The starting design was a 76-residue minibinder of three helices, aimed at leptin from the harbor seal (Phoca vitulina). It had no well-defined position on the target. All structures and effects on binding described here came from a structure prediction model, so they are plausible estimates and not measurements.

Target sequence: VPIQRVQDDTKTLIKTIITRINDISPPQGVCSRPRVAGLDFIPRVQSVRTLSGMDQILATYQQILTSLQSRSVVQIANDLANLRALLRLLASAKSCPVPRARGSDTIKGLGNVLRASVHSAEVVALSRLKAALQDMLRQLDRNPGC

Starting design: LFYLMPIYLENNPPEEFLEFLQIFLKELKALRPIVKEYYKEKGLPEDELKEVMEDFKEDIKEYKEAIEMVKEIIAQ

Co-folded model of the target and the binder:
Amino acid sequence: VPIQRVQDDTKTLIKTIITRINDISPPQGVCSRPRVAGLDFIPRVQSVRTLSGMDQILATYQQILTSLQSRSVVQIANDLANLRALLRLLASAKSCPVPRARGSDTIKGLGNVLRASVHSAEVVALSRLKAALQDMLRQLDRNPGC
Amino acid sequence: LFYLMPIYLENNPPEEFLEFLQIFLKELKALRPIVKEYYKEKGLPEDELKEVMEDFKEDIKEYKEAIEMVKEIIAQ
Repeated sequence: VPIQRVQDDTKTLIKTIITRINDISPPQGVCSRPRVAGLDFIPRVQSVRTLSGMDQILATYQQILTSLQSRSVVQIANDLANLRALLRLLASAKSCPVPRARGSDTIKGLGNVLRASVHSAEVVALSRLKAALQDMLRQLDRNPGC
Repeated sequence: LFYLMPIYLENNPPEEFLEFLQIFLKELKALRPIVKEYYKEKGLPEDELKEVMEDFKEDIKEYKEAIEMVKEIIAQ
């Protein structure tokens, strides 16, 4: 499969995910606060120049959204799994080293926090995920490294 | 929070914004003791724990003030 086709499909899926986040309609602006007490475990917008860094960020969000057990975000968590698969194909096409796992340990032990704050965490996570996806879209045009 | 309210109210009914703020406030209050206990068990230094708990106090105050402002807007 040509690398350009994989890159085009990756960008298309990112745009689709952003559209789905917008369709859920989180409150605009509130979620872009630099700090929300108790929700600092949700990654803030961070420019990432490598495919492995993008995968790590997506792994963290996939874990967060899956842990919320909210019907409104289950499709987005599935979309992130598909996006990570495309990033791995893109990394393979660039002869990148085998990717390592994954952000699972950074969130362990916070299930009580997520269950106490399902609505707040969902809103913050979706807004920050959208910003991260917009940055990844921009970075894919700049030929990210491994 | 307050610099974002005109943008949010321009795009959403104020009654929906009020509901959002009330949910966030309720969850912040529920989170406060849980996060405090979590960081104590992780061994966070006392001065850093105080800063975290002060952040909760400031966020709770901010949401309470925003709730009152939105209620006044709805009443007009």

Each mutant was made from the best design so far, called the template, and compared with it. All changes were in the binder.

## Mutant 1: positions 27 and 62

Glu27Tyr in helix 2 and Glu62Gln in helix 3 made the modelled interaction weaker. Both removed a negative charge, but neither the mutant nor the template could be placed reliably on leptin, so no contact explained the loss. The starting design remained the template.

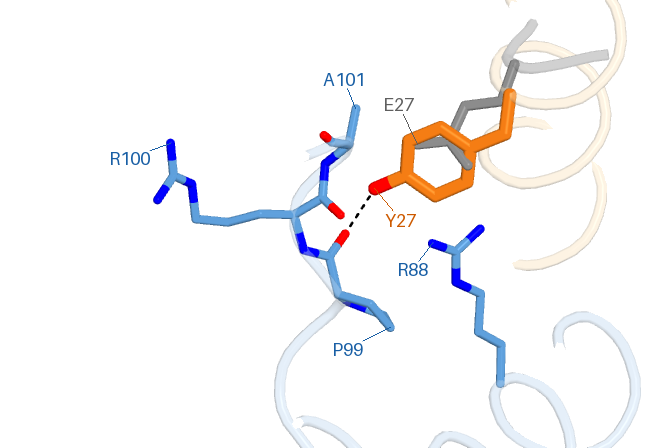
Glu27Tyr near target Arg88, Pro99 and Arg100, with the old binder laid onto the new pose, the old side chain gray, the new one orange and target residues blue. Dashes in these pictures mark polar contacts in a single prediction; the text goes by what most predictions agree on, which may be fewer bonds.

## Mutant 2: positions 8 and 59

With Tyr8Phe in helix 1 and Asp59Asn in helix 3, the modelled interaction stayed about the same. These conservative changes removed a hydroxyl and a charge, and the binder's position remained uncertain. Neither was kept.

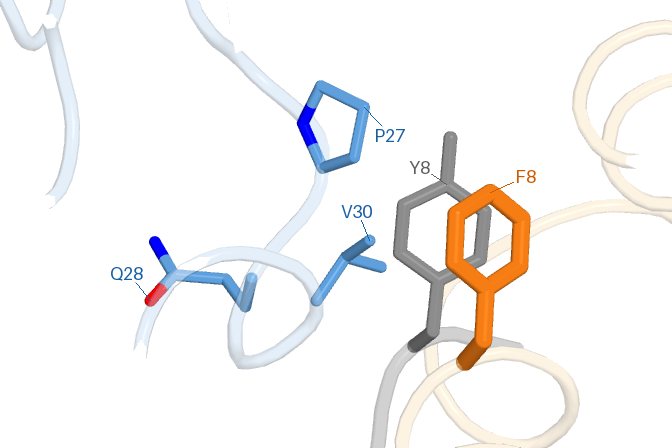
Tyr8Phe beside target Pro27, Gln28 and Val30.

## Mutant 3: positions 8, 24 and 62

Combining Tyr8Phe, Phe24Asp and Glu62Ile weakened the modelled interaction, and the mutant was dropped. Replacing a ring in helix 2 with a small acid may have removed useful hydrophobic surface, but there was no dependable pose to support that inference.

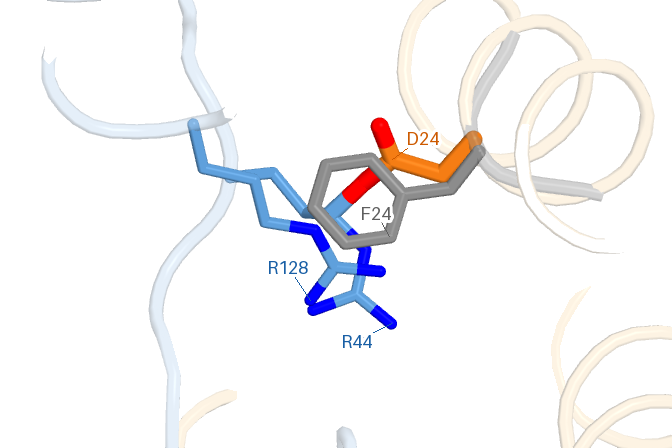
Phe24Asp near target Arg44 and Arg128, with the old binder laid onto the new pose.

## Mutant 4: positions 24, 31 and 62

Phe24His, Leu31Tyr and Glu62Tyr also gave a weaker modelled interaction. Helix 2 received two more polar side chains and helix 3 lost an acid, yet the binder still found no clear site. The cause was unresolved, and the template stood.

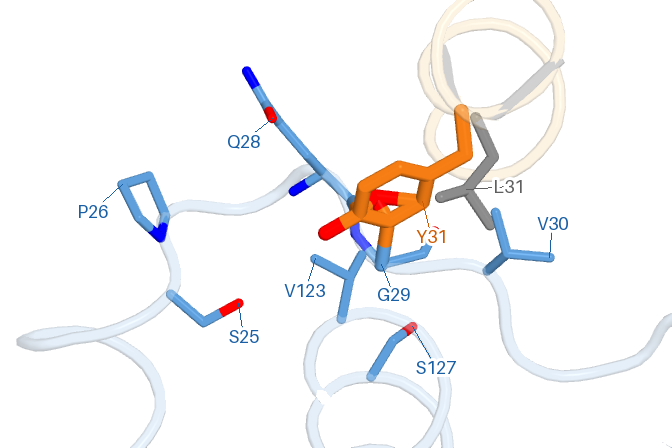
Leu31Tyr near target Pro26, Val30 and Val123, with the old binder laid onto the new pose.

## Mutant 5: positions 20 and 38

Phe20Trp and Tyr38Leu, both in helix 2, made the modelled interaction stronger. For the first time the binder took a well-defined position, with its Trp20 resting against target Pro27 and His119, while its Leu38 only grazed target Leu110.

A broad indole ring suits the faces of proline and histidine, and here it bridged two parts of leptin that are distant in sequence. That made Trp20 the likelier contributor, although the changes were not tested separately. This mutant became the template.

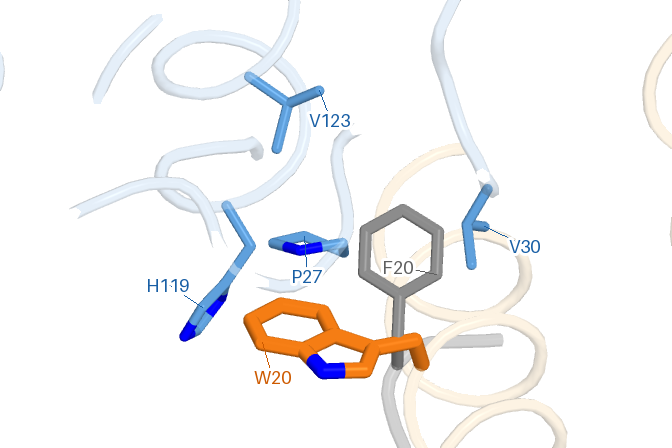
Phe20Trp with target Pro27, Val30, His119 and Val123.

## Mutant 6: positions 3, 4 and 41

After Tyr3Asp, Leu4Tyr and Glu41Lys, the modelled interaction grew stronger again. In helix 1, Leu4 had only brushed target Gly29, whereas Tyr4 lay across target Pro27, Gly29 and Val30. Glycine leaves the backbone exposed, which may have let the flat ring settle closely.

Binder position 3, in the opening loop, and position 41, in helix 2, made no lasting contact before or after. Elsewhere, binder Leu1 gained a contact with target Val30 as binder Tyr8 lost one, and binder Val35 drew back from target Gly38. Tyr4 was the most plausible source of the gain, though it was not isolated. All three changes entered the template.

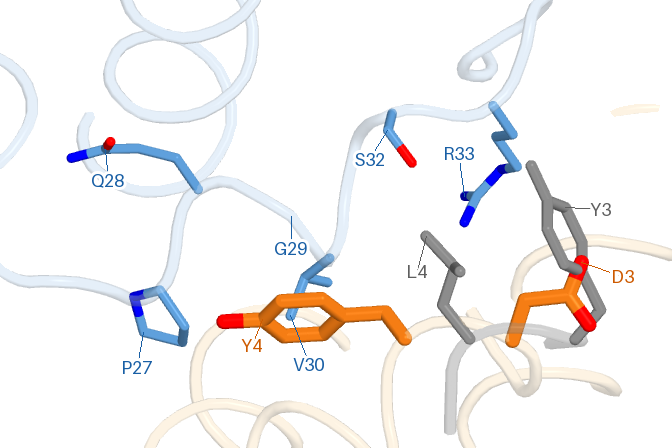
Leu4Tyr and Tyr3Asp near target Pro27, Gly29, Val30 and Arg33.

## Mutant 7: positions 23, 34 and 35

Ile23Ser, Ile34Gln and Val35Gln left the modelled interaction far weaker. In the template, Ile23 had leaned on target His119, Ile34 had covered target Asn112 and Val113, and Val35 had lightly touched target Gly38 and Val113. With all three made polar, the binder lost its defined position. Helix 2 probably needed some of this nonpolar surface, and the changes were discarded.

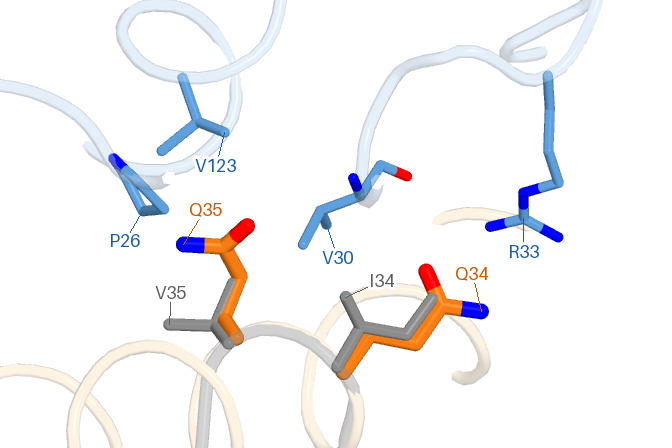
Ile34Gln and Val35Gln near target Pro26, Val30, Arg33 and Val123, with the old binder laid onto the new pose.

## Mutant 8: positions 4, 20 and 24

The mutant carrying Tyr4Phe, Trp20Phe and Phe24Glu had a much weaker modelled interaction and was set aside. No reliable pose remained. In the template, Tyr4 and Trp20 had shared target Pro27, while Phe24 sat against target Val30, His119, Ser120 and Val123. Burying a carboxylate beside two valines would be expected to cost a great deal, but shrinking Trp20 or removing the Tyr4 hydroxyl could also have mattered.

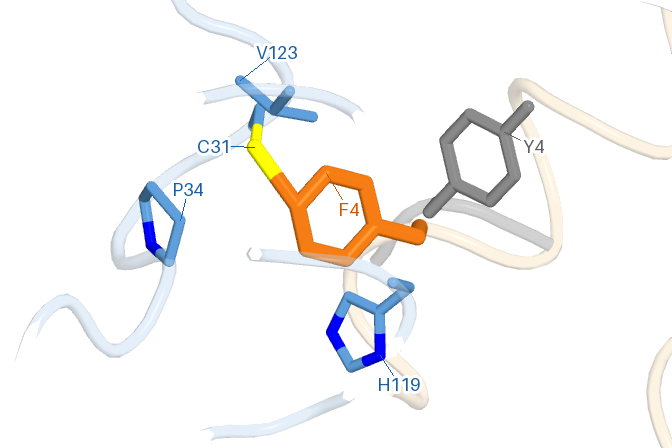
Tyr4Phe near target Cys31, Pro34, His119 and Val123, with the old binder laid onto the new pose.

## Mutant 9: positions 42 and 55

Lys42Tyr and Asp55Trp left the modelled interaction essentially unchanged. Binder Tyr42 reached target Lys108, where the lysine had made no steady contact. In helix 3, Asp55 had formed a salt bridge with target Arg35 and touched target Ala37; Trp55 lay against the arginine instead.

Binder Glu58 and Asp59 formed new salt bridges with target Arg35, perhaps compensating for the lost acid. Along helix 2, Leu38 gained target Gly109, but Leu31 lost target Ser117 and Ile34 lost target Asn112. The exchanges apparently balanced out, and the template was retained.

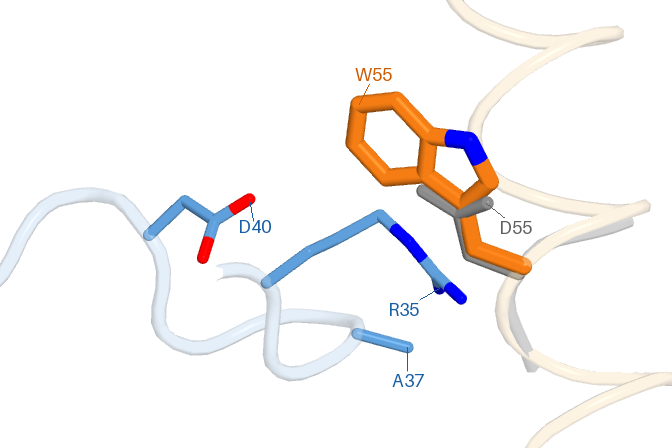
Asp55Trp with target Arg35, Ala37 and Asp40.

## Mutant 10: positions 20, 27 and 63

Together, Trp20Ser, Glu27Tyr and Tyr63Glu weakened the modelled interaction. Binder Glu27 had hydrogen-bonded to the backbone of target Val118, His119 and Ser120, and to the side chains of the last two. A carboxylate suits such a site at the start of a helix, where backbone NH groups need acceptors.

The mutant adopted a different pose, in which its Tyr27 hydrogen-bonded to target Ser117 and the Gly38 backbone and touched target Val113. Binder Ser20 lost the tryptophan's contacts with target Pro26, Pro27 and His119, and binder Glu63 lost the tyrosine's contact with target Val30. The new contacts seemingly fell short of the old, and nothing was carried forward.

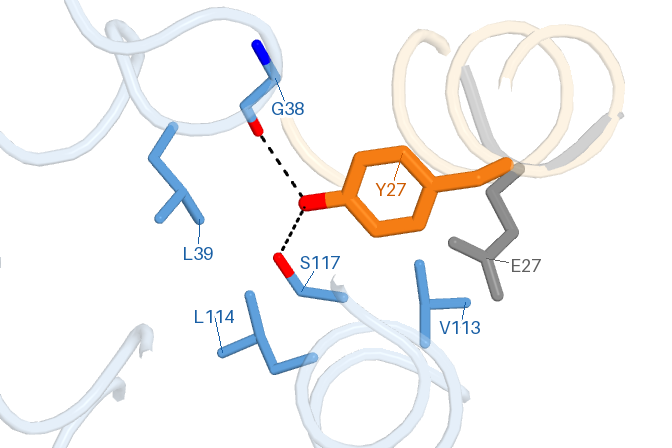
Glu27Tyr near target Gly38, Val113 and Ser117, with the old binder laid onto the new pose.

## Mutant 11: positions 10, 37, 50 and 69

Glu10Lys, Glu37Lys, Lys50Glu and Met69Ile made no appreciable difference to the modelled interaction. None of these positions, spread over all three helices, held a steady contact before or after, which may be why three charge reversals were tolerated. The pose did shift: binder Tyr4 traded target Pro27 and Gly29 for Cys31, Ser32 and Pro34, and binder Leu1 left target Val30. The template stayed as it was.

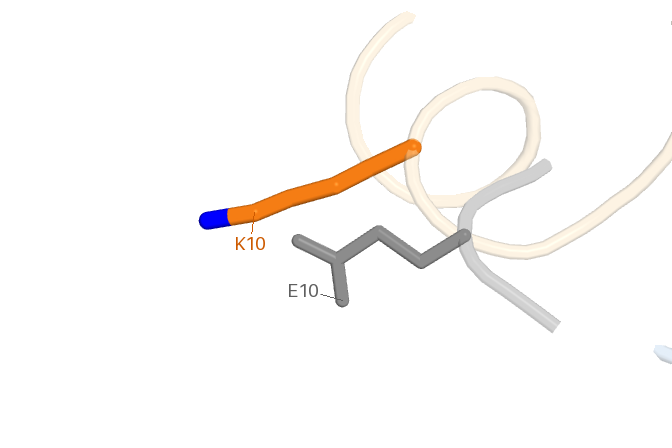
Glu10Lys, with no target residue close enough to be drawn.

## Mutant 12: positions 10, 28, 34 and 71

With Glu10Lys, Leu28Ala, Ile34Val and Lys71Glu, the modelled interaction became stronger. Binder Val34 kept the isoleucine's contacts with target Asn112 and Val113, so a smaller branched side chain sufficed there. Binder Ala28 gave up a marginal contact with target Ala37, and binder positions 10 and 71 remained off the interface.

The unchanged binder Tyr63 gained a hydrogen bond to target Arg33. Trimming helix 2 may have let the helices settle differently, but the contacts did not clearly explain the improvement. All four changes passed into the template.

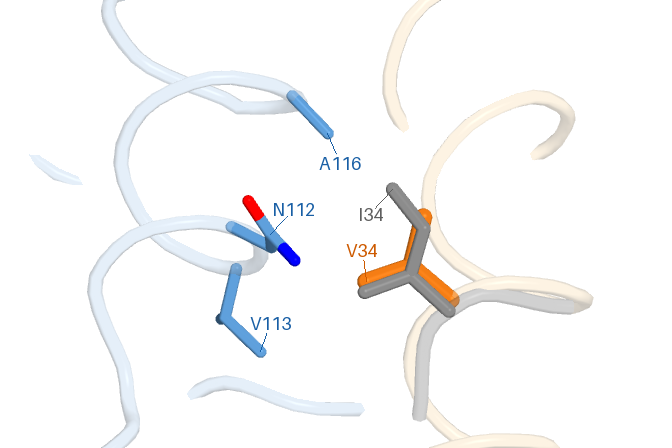
Ile34Val with target Asn112, Val113 and Ala116.

## Mutant 13: positions 8, 24, 30 and 63

Tyr8Asp, Phe24Tyr, Ala30Lys and Tyr63Gln produced a far weaker modelled interaction. Binder Asp8 lost the ring's contact with target Pro27, and binder Gln63 lost the hydrogen bond to target Arg33. Binder Tyr24 stayed against target Val30, His119, Ser120 and Val123 but no longer reached Pro27, while binder Lys30 made fuller contact with target Ala116 than alanine had.

As the pose shifted, binder Leu1 moved from target Val30 to Pro34, Arg35 and Val36, and binder Tyr4 left target Pro27 and Gly29. Loss of aromatic cover around that proline was a plausible cause, though no single change could be blamed. The mutant was dropped.

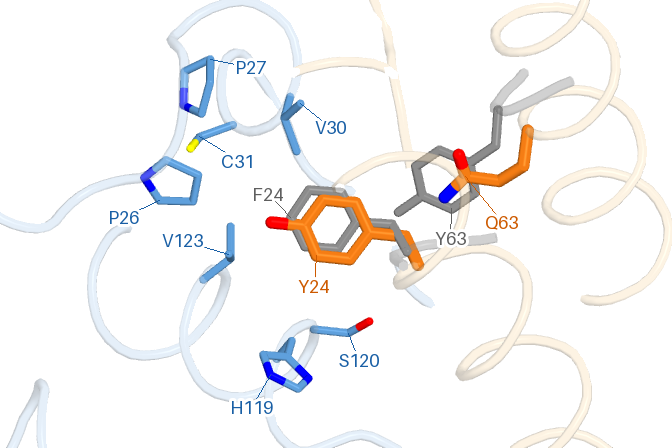
Phe24Tyr and Tyr63Gln with target Pro27, Val30, His119 and Val123.

## Mutant 14: positions 21, 27 and 51

Leu21Val, Glu27Asn and Glu51Arg sharply weakened the modelled interaction, and none was kept. The binder could no longer be placed reliably. Its Leu21 had only skimmed target Val30, so the other two changes were likelier causes. Asparagine, shorter and neutral, probably could not reproduce the glutamate's hydrogen bonds to target Val118, His119 and Ser120. Binder Glu51 had formed a salt bridge with target Arg35, which an arginine would tend to repel.

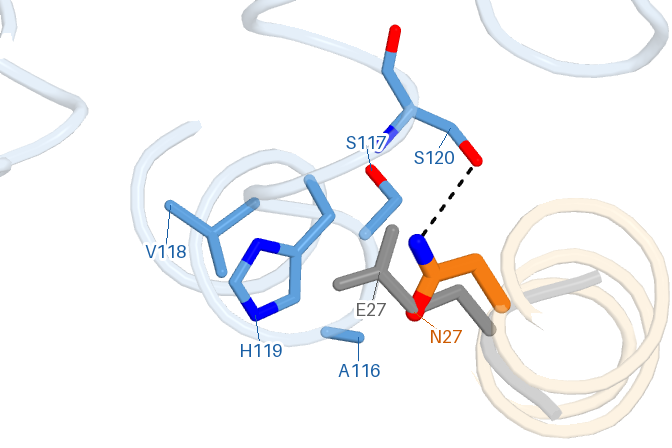
Glu27Asn beside the target stretch from Ala116 to Ser120.

## Mutant 15: positions 20, 27 and 50

Under Trp20Phe, Glu27Asp and Lys50Gln, the modelled interaction was much weaker. Binder Asp27 still hydrogen-bonded to target Ser120 but lost the bonds to Val118 and His119, suggesting that reach mattered as well as charge. Binder Phe20 kept target Pro27 and gained Val123, but lost Pro26 and His119.

Binder Tyr4 also slid from target Pro27 and Gly29 to Ser32 and Arg33, while binder position 50 stayed out of contact. The smaller side chains at 20 and 27 were the likely causes, in unknown proportion, and the template was retained.

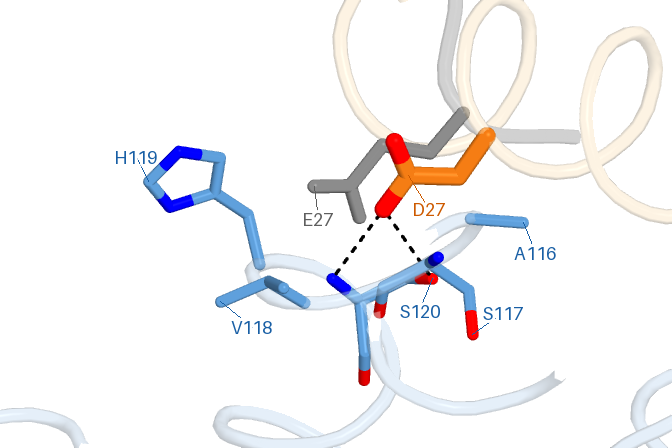
Glu27Asp beside the target stretch from Ala116 to Ser120.

## The best design and what the target favors

Mutant 12 was the best design overall, with a well-defined pose and a modelled interaction far stronger than that of the start. It carried Phe20Trp and Tyr38Leu from mutant 5, Tyr3Asp, Leu4Tyr and Glu41Lys from mutant 6, and its own Glu10Lys, Leu28Ala, Ile34Val and Lys71Glu.

Final design: LFDYMPIYLKNNPPEEFLEWLQIFLKEAKALRPVVKELYKKKGLPEDELKEVMEDFKEDIKEYKEAIEMVEEIIAQ

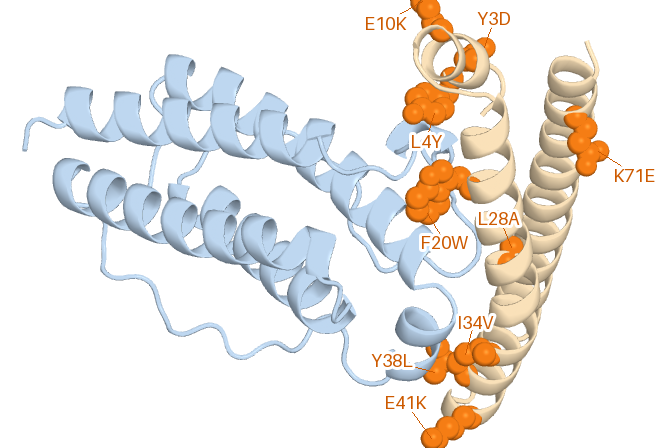
The whole final complex, with the target pale blue, the binder pale orange and side chains that differ from the start as orange spheres.

Because every mutant combined changes, preferences at single positions remained inferences. The predictions favored aromatic cover over the target patch formed by Pro26, Pro27, Val30, His119 and Val123. Binder Trp20, Phe24 and Tyr4 supplied it, supported by Leu1, Tyr8, Phe17 and Ile23. Beside that patch, they favored glutamate at binder position 27, long enough to reach the backbone of target Val118 through Ser120.

Further along helix 2, the favored side chains were aliphatic, with binder Leu31 and Val34 meeting target Val113 and nearby residues. Helix 3 offered acids to a basic loop: binder Glu51 and Asp55 paired with target Arg35, and binder Asp59 and Glu62 with target Arg33, which also hydrogen-bonded to binder Tyr63. Binder Asp55, close to the like charge of target Asp40, appeared replaceable when neighboring acids took over.

The predictions disfavored mutants that shrank binder Trp20, made Phe24 more polar, shortened or neutralized Glu27, made the aliphatic contacts of helix 2 polar, reversed the charge of Glu51, or removed the rings of Tyr8 and Tyr63. They tolerated charge reversals away from the interface.